# Designing a minibinder against a response regulator receiver protein

The target was a response regulator receiver protein from Pseudomonadota.

Target sequence: MSKVQSILIVDDDEHCIELLRLALNAAGAVSILAETESEIAANHIMSNPIDLVVLDIKMPKVNGFDVLKQLRGEGDKTPVIMLSGSSYQQDIDRAYQLGCNSYFEKPGSLDDYRKFATCLVEYWSTGYVPIGA

Starting binder sequence: SRSSRRAFLRAIAARMSFKEIKEYIRNNALSDDDIMELIFKIMMRNKDNDRESLEEIIELLKEALALVNNPEDREFLRRFLRIYQRRLKKASQ

A model of the two together, with the target as the first chain:
């Protein structure tokens, strides 16, 4: 039985949200939520029982680094998986310094989105998540 | 080979217009996977909400839906078709 029950996708792009939603559903995820408004994303995570966050970096106004920084600045330990169009080492290093749990480049094909979703569900179904996330 | 075909499809999807992609799909006996790869690349390349772009994407998704048999791929196509149709209705107001 999976310990992760709710996954929040934070991305301003409806395409990416629906891609992930479809792939995660097919992989067996039970609750998939979305937040398109990056400026309220940290509050959404902290105010709700979110077990895992998939967080895009490039968003208008408040980017993914800002959301992550806000979360960790408030002491929130919810696991955060960065999903970014960037594979620059500087961006990867910055995300980990800010306290992400993992960093993935956005998949380049539908098959790779499906593989990512399967790996994510299988990995987190066996892990422990922080209480109060 | 599958690897060579996937590389070719990625290359043409990066440079071809909607019209050219539509003709390519019509004139070649592509597998469901190849069609979906082209559709995915075009969708990710073209995120504009203008009327012309939306009309072109909608037509392309309808063409793909007429050819694709895999149920999971058909669900992908149907969901995005609904999203684009909704956007087109708003762009027409």
């Amino acid at each position: 039985m999976s310990k992760v029950q709710s996954i929040l996708i934070v991305d301003d792009d409806e395409h990416c949200i629906e891609l992930l939603r479809l792939a995660l559903n097919a992989a067996g995820a039970v609750s998939i939520l979305a937040e398109t408004e990056s400026e309220i994303a940290a509050n959404h995570i902290m105010s709700n029982p979110i077990d895992l966050v998939v967080l895009d970096i490039k968003m208008p106004k408040v980017n993914g680094f800002d959301v992550l920084k806000q979360l960790r600045g408030e002491g929130d330990k919810t696991p955060v998986i960065m999903l970014s169009g960037s594979s620059y080492q500087q961006d990867i290093d910055r995300a980990y310094q800010l306290g992400c749990n993992s960093y993935f480049e956005k998949p380049g094909s539908l098959d790779d989105y499906r593989k990512f979703a399967t790996c994510l569900v299988e990995y987190w179904s066996t892990g422990y998540v922080p209480i109060g996330a | 080979s599958r690897s060579s075909r996937r590389a070719f499809l990625r290359a043409i999807a990066a440079r071809m217009s909607f019209k050219e992609i539509k003709e390519y799909i019509r004139n070649n006996a592509l597998s469901d996977d190849d069609i979906m790869e082209l559709i995915f690349k075009i969708m990710m390349r073209n995120k504009d909400n203008d009327r012309e772009s939306l009309e072109e994407i909608i037509e392309l998704l309808k063409e793909a839906l007429a050819l694709v048999n895999n149920p999971e791929d058909r669900e992908f196509l149907r969901r995005f078709l609904r999203i684009y149709q909704r956007r087109l209705k708003k762009a027409s107001q």

Every structure and every effect on binding described here was predicted by computation, and none was measured.

## Helices 3 and 5 of the binder

Against the target, the E37V+F80M mutant was predicted to perform far worse than the reference, which at this stage was the starting design. Binder E37, in helix 3, had only grazed target S109 and L110, while F80, in helix 5, had rested against target H15 and E18. The mutant could not be placed on the target with confidence, so there were no new contacts to read. A flexible methionine may be a poor substitute for a flat, rigid ring, but the valine could also have contributed.

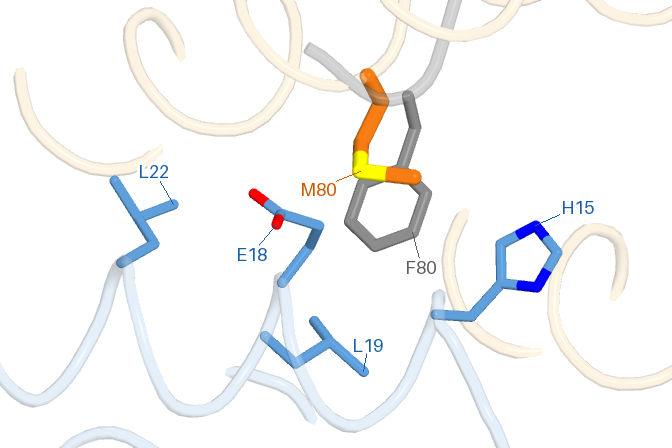
F80M near target H15, E18, L19 and L22, with the old side chain in gray, the new one in orange and the target's residues in blue. These views use one predicted model apiece and draw its polar contacts as dashes; the discussion ignores those that don't recur across predictions.

Grafting M43L+I83L onto the reference improved its predicted grip on the target. In helix 3, binder M43 had packed against target H15, and L43 made a backbone hydrogen bond to that residue instead. In helix 5, I83 had leaned on target E14 and E18, whereas L83 kept to E14. Both mutations preserved hydrophobic character while changing shape, which may have let the helices settle better around target H15. Neither was tested alone, and they were carried forward together in the new reference.

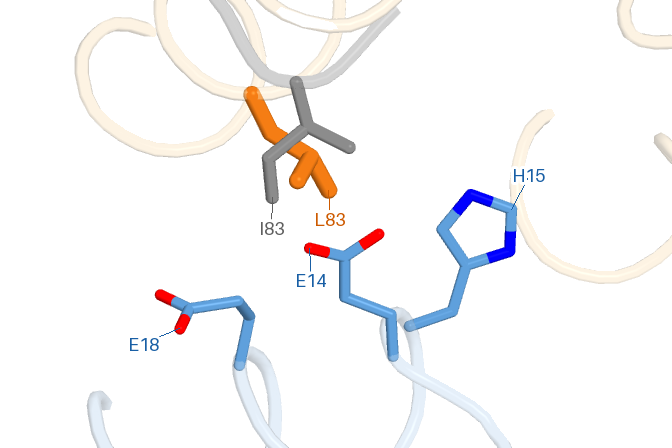
I83L beside target E14, H15 and E18.

For the E75Q+F80Y mutant, predicted binding deteriorated sharply. Binder E75, in helix 5, had made only glancing contact with target L22, but F80 lay among target H15, E18, L19 and L22. Once more, no reliable bound arrangement emerged. Tyrosine keeps the ring and adds a hydroxyl, which needs both room and a hydrogen-bonding partner, and a snug site beside leucines might offer neither. That made F80Y the likelier cause, although E75Q could not be excluded.

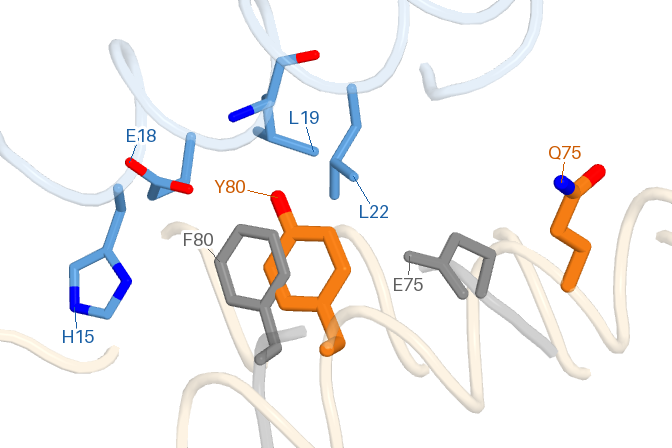
F80Y and E75Q, with target H15, E18, L19 and L22.

## Flanking positions and the hydrophobic center

The R79G mutant performed better against the target than the reference in the prediction. Binder R79, in helix 5, had formed a salt bridge with target E18 and packed on L22, but it also sat close to the positive charge of target R21. G79 hardly reached E18 or L22. Nearby, binder L83 gained packing on target E18, and F76 lost its contact with target L22. Relief of charge repulsion plausibly outweighed the lost bridge, a reminder to judge a salt bridge together with its neighbors. R79G joined the reference.

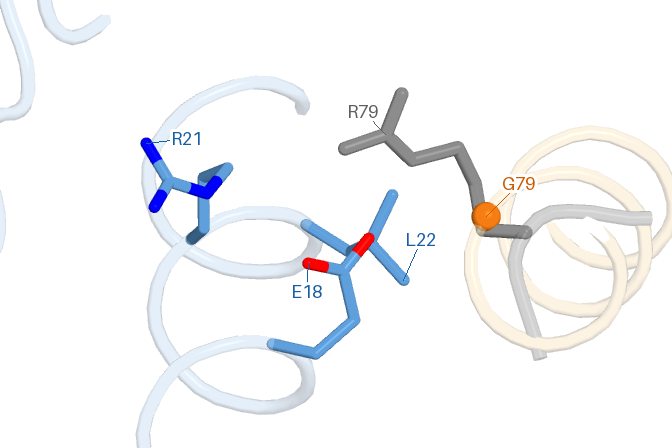
R79G opposite target E18, R21 and L22.

Adding E37R+E75S to the reference loosened its modelled grip. Binder position 37 went from brushing target S109 and L110 to brushing D111, while S75 remained as marginal to target L22 as the glutamate had been. Elsewhere, binder R6 lost its salt bridge with target D111, and K41 lost its hydrogen bond to the backbone of target G108. The charge reversal at 37 may have unsettled this edge of the interface, though its effect was not separated from that of E75S. The reference stayed as it was.

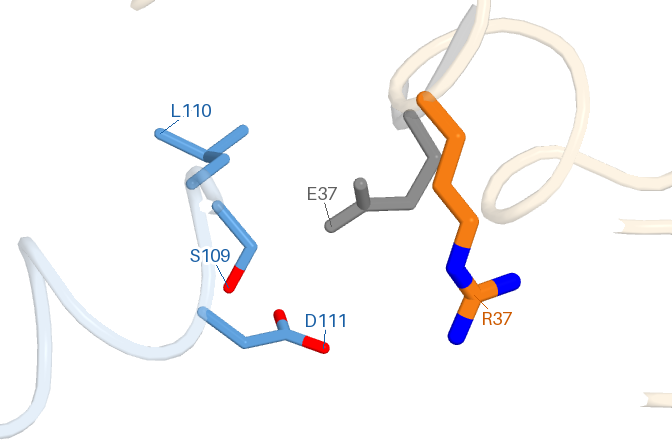
E37R near target S109, L110 and D111.

With F76L+L83S, both in helix 5, computed binding fell steeply. Binder F76 had packed on target L19 and L110; the smaller leucine kept L110 but traded L19 for L22. S83 hydrogen-bonded to target E18 and still packed against it, but gave up the leucine's contact with E14. Binder N46 and K47 picked up polar contacts with target H15 and D13, respectively. Meanwhile, binder L43 lost its hydrogen bond to target H15, and E72 stopped packing on target A26 and R114. Shrinking these hydrophobic side chains apparently shifted the binder in a way that new polar contacts could not offset.

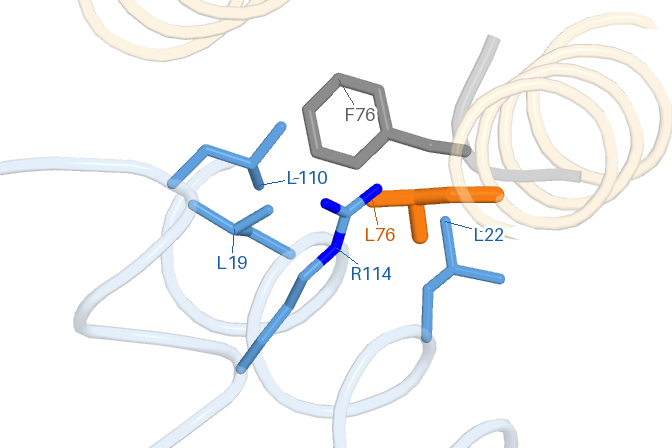
F76L among target L19, L22, L110 and R114.

Against the target, the S17T+K90R mutant was predicted to perform on par with the reference. Binder position 17, in a loop, had no lasting target contact as either serine or threonine. Near the end of helix 5, R90 formed a salt bridge with target E14 that K90 had not, while binder L83 lost its packing on target E18. A bridge at the rim competes with water and may be worth little. Neither mutation was kept.

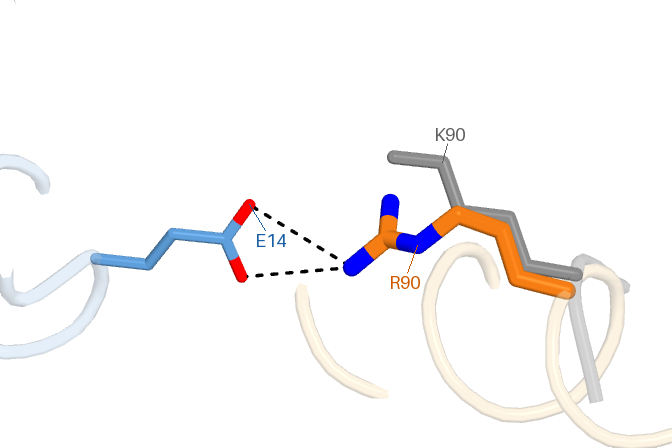
K90R beside target E14.

Introducing E72N+F80E into the reference greatly weakened its expected hold, and the model found no convincing way to seat the mutant. Binder E72, in helix 5, had packed on target A26 and R114 and formed a salt bridge with R114, which a neutral asparagine cannot do. F80E replaced the ring lying on target H15, E18, L19 and L22 with a negative charge, a poor match for leucines and another glutamate. Either mutation could have been damaging. Every mutant lacking F80 had now lost its predicted fit, though always with a second mutation present.

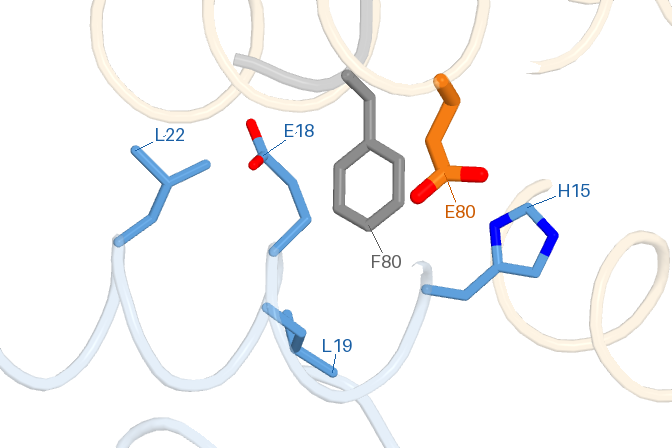
F80E facing target H15, E18, L19 and L22.

## The edge near target D111 and the binder's outer positions

For the R6I+M36A mutant, binding was predicted to improve. Binder R6, in helix 1, had formed a salt bridge with target D111, whereas I6 had no persistent contact. In helix 3, M36 had packed on target L110, which A36 scarcely reached. Binder E37 began to pack on target S109, and L83 lost its contact with target E18. These mostly lost contacts did not readily explain the gain, although less bulk may have let helix 3 approach the target more comfortably. Both mutations entered the reference.

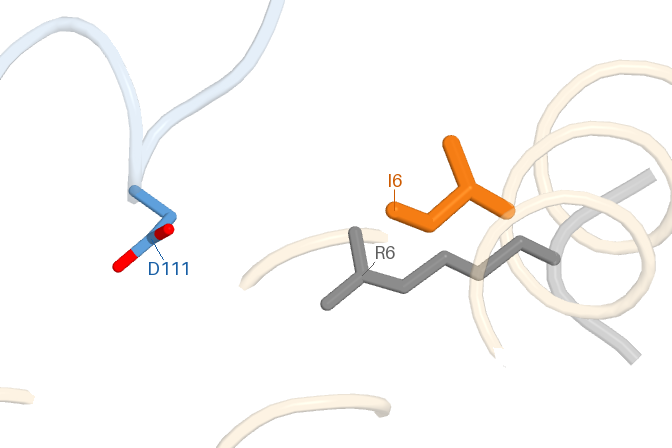
R6I near target D111.

The I21V+R51A mutant performed about as well as the reference in the computed comparison. Binder positions 21, in helix 2, and 51, in helix 4, had no sustained contact with the target before or after. Trimming them seemed to matter little to the interface, and the mutations were set aside.

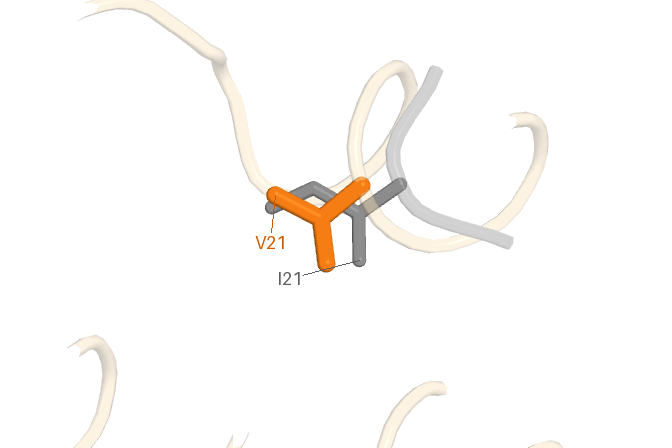
I21V, with no target residue close enough to be drawn.

Grafting K90R alone onto the reference left its predicted grip essentially unchanged. Binder R90 again formed a salt bridge with target E14, where the lysine had held no stable contact. Binder K47 also gained a salt bridge with target D13 and packing on H15. Even without S17T, then, extra charge pairs along this edge brought no clear benefit, and the reference retained K90.

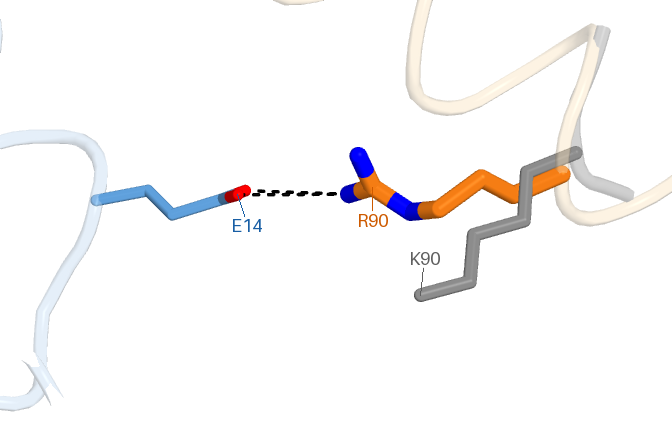
K90R and target E14.

For the N69K mutant, binding probably persisted unchanged, according to the model. Binder position 69 lay in the loop before helix 5, and neither asparagine nor lysine engaged the target consistently. The added charge apparently had no partner to attract or repel, and it was not carried forward.

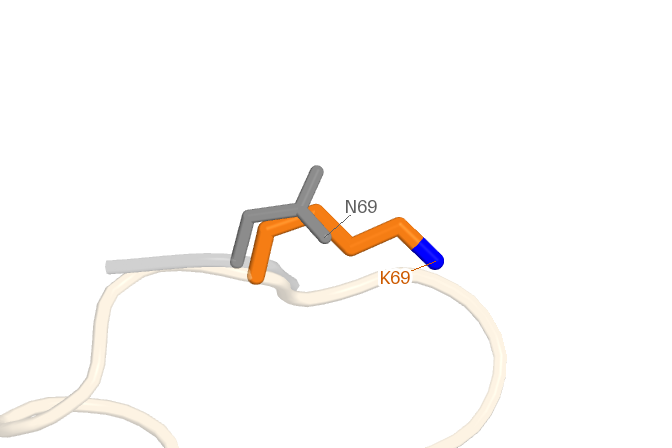
N69K, with no target residue within drawing range.

## Target R114 and the stretch from G108 to Y113

Against the target, the D73I mutant was predicted to perform far worse than the reference. Binder D73, in helix 5, had formed a salt bridge with target R114, while isoleucine made no durable contact. The neighboring binder E72 also lost a backbone hydrogen bond to R114. Because this was a single mutation, the loss could be assigned to position 73. Unlike the bridge from position 90, this charge pair seemed to be an anchor, perhaps holding the target's arginine where E72 could also engage it.

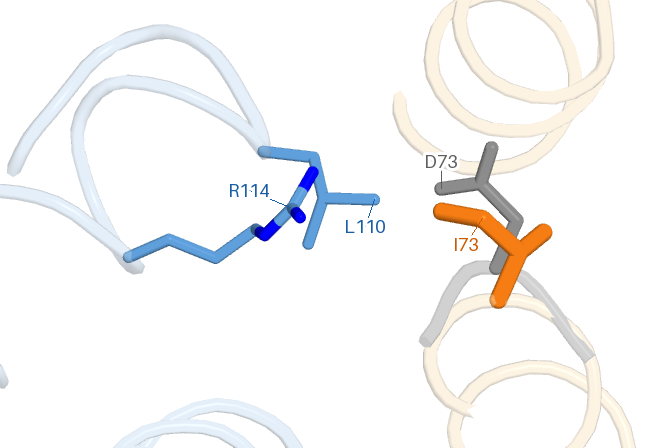
D73I near target L110 and R114.

Putting F40H+D73E into the reference loosened its predicted grip. Binder F40, in helix 3, had packed across target L19, G108, S109, L110 and Y113, and the smaller, more polar histidine lost G108 and Y113. E73 preserved the salt bridge with target R114. Binder R2 gained packing on target D111, but L43 lost its hydrogen bond to target H15, and M44 came away from target H15 and L19. With the bridge intact, poorer packing along helix 3 was the more plausible cause, though the longer acid was never tested alone.

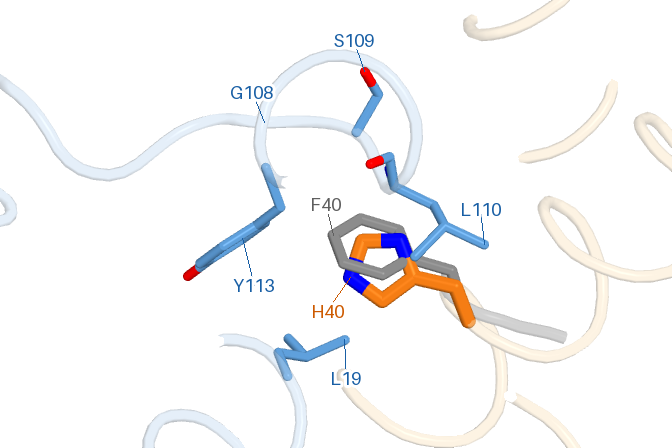
F40H against target L19, G108, S109, L110 and Y113.

For the F18P+K41H mutant, modelled binding improved. Binder position 18, in helix 2, made no steady contact with the target as either residue. In helix 3, K41 had hydrogen-bonded to the backbone of target G108, whereas H41 only skimmed G108 and S109. Binder I6 now packed on target S109 and D111. Proline is often well suited to the start of a helix and might have adjusted the binder's own fold, but the contacts did not settle which mutation helped. The pair became part of the reference.

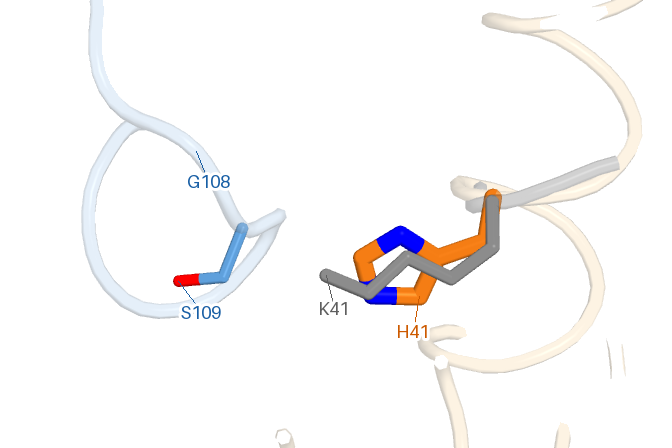
K41H beside target G108 and S109.

The F40Y mutant was expected to perform on par with the reference against the target. Binder Y40 kept the phenylalanine's packing on target L19, G108, S109, L110 and Y113, and added a hydrogen bond to the backbone of S109. The site evidently had room for a hydroxyl, but the new bond may only have repaid the cost of removing it from water. F40 was retained.

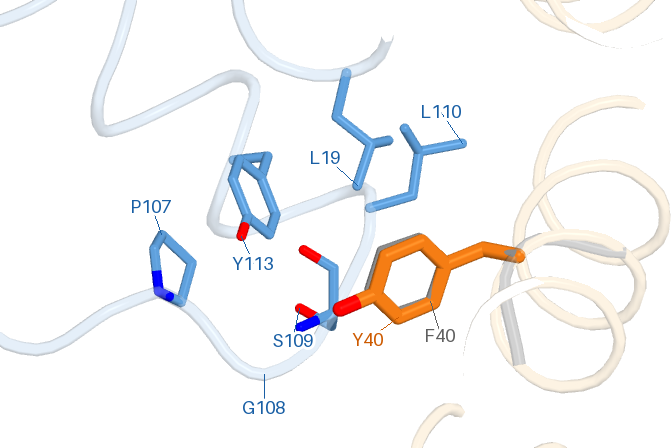
F40Y among target L19, P107, G108, S109, L110 and Y113.

## The whole interface

The best design carried R6I, F18P, M36A, K41H, M43L, R79G and I83L. It was predicted to bind far better than the starting design, with a confidently modelled interface.

Final binder sequence: SRSSRIAFLRAIAARMSPKEIKEYIRNNALSDDDIAELIFHILMRNKDNDRESLEEIIELLKEALALVNNPEDREFLRGFLRLYQRRLKKASQ

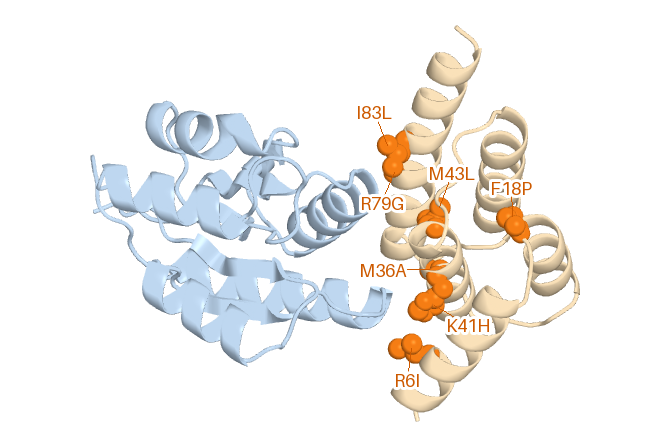
The final complex, with the target in pale blue, the binder in pale orange and the side chains that differ from the start as orange spheres.

The predictions favored an aromatic center carried by binder helices 3 and 5. Position 40 suited phenylalanine or tyrosine across target L19 and G108 to Y113. Phenylalanine was preferred at 76, against target L19 and L110, and at 80, against target H15, E18, L19 and L22, although the evidence for both came from double mutants. Around this center, binder L43, M44 and Y84 met target H15, while L83 and R87 met target E14. At the other end, target R114 called for an acid at binder position 73, supported by E72, and binder E37 hydrogen-bonded to the backbone of target L110 and D111.

The predictions argued against shrinking the central rings, replacing F80, removing the charge at 73, or placing a positive side chain at 79 near target R21. Extra polar bonds from binder positions 40 and 90 offered little, and the computed gains came with reshaped or trimmed side chains around an intact center.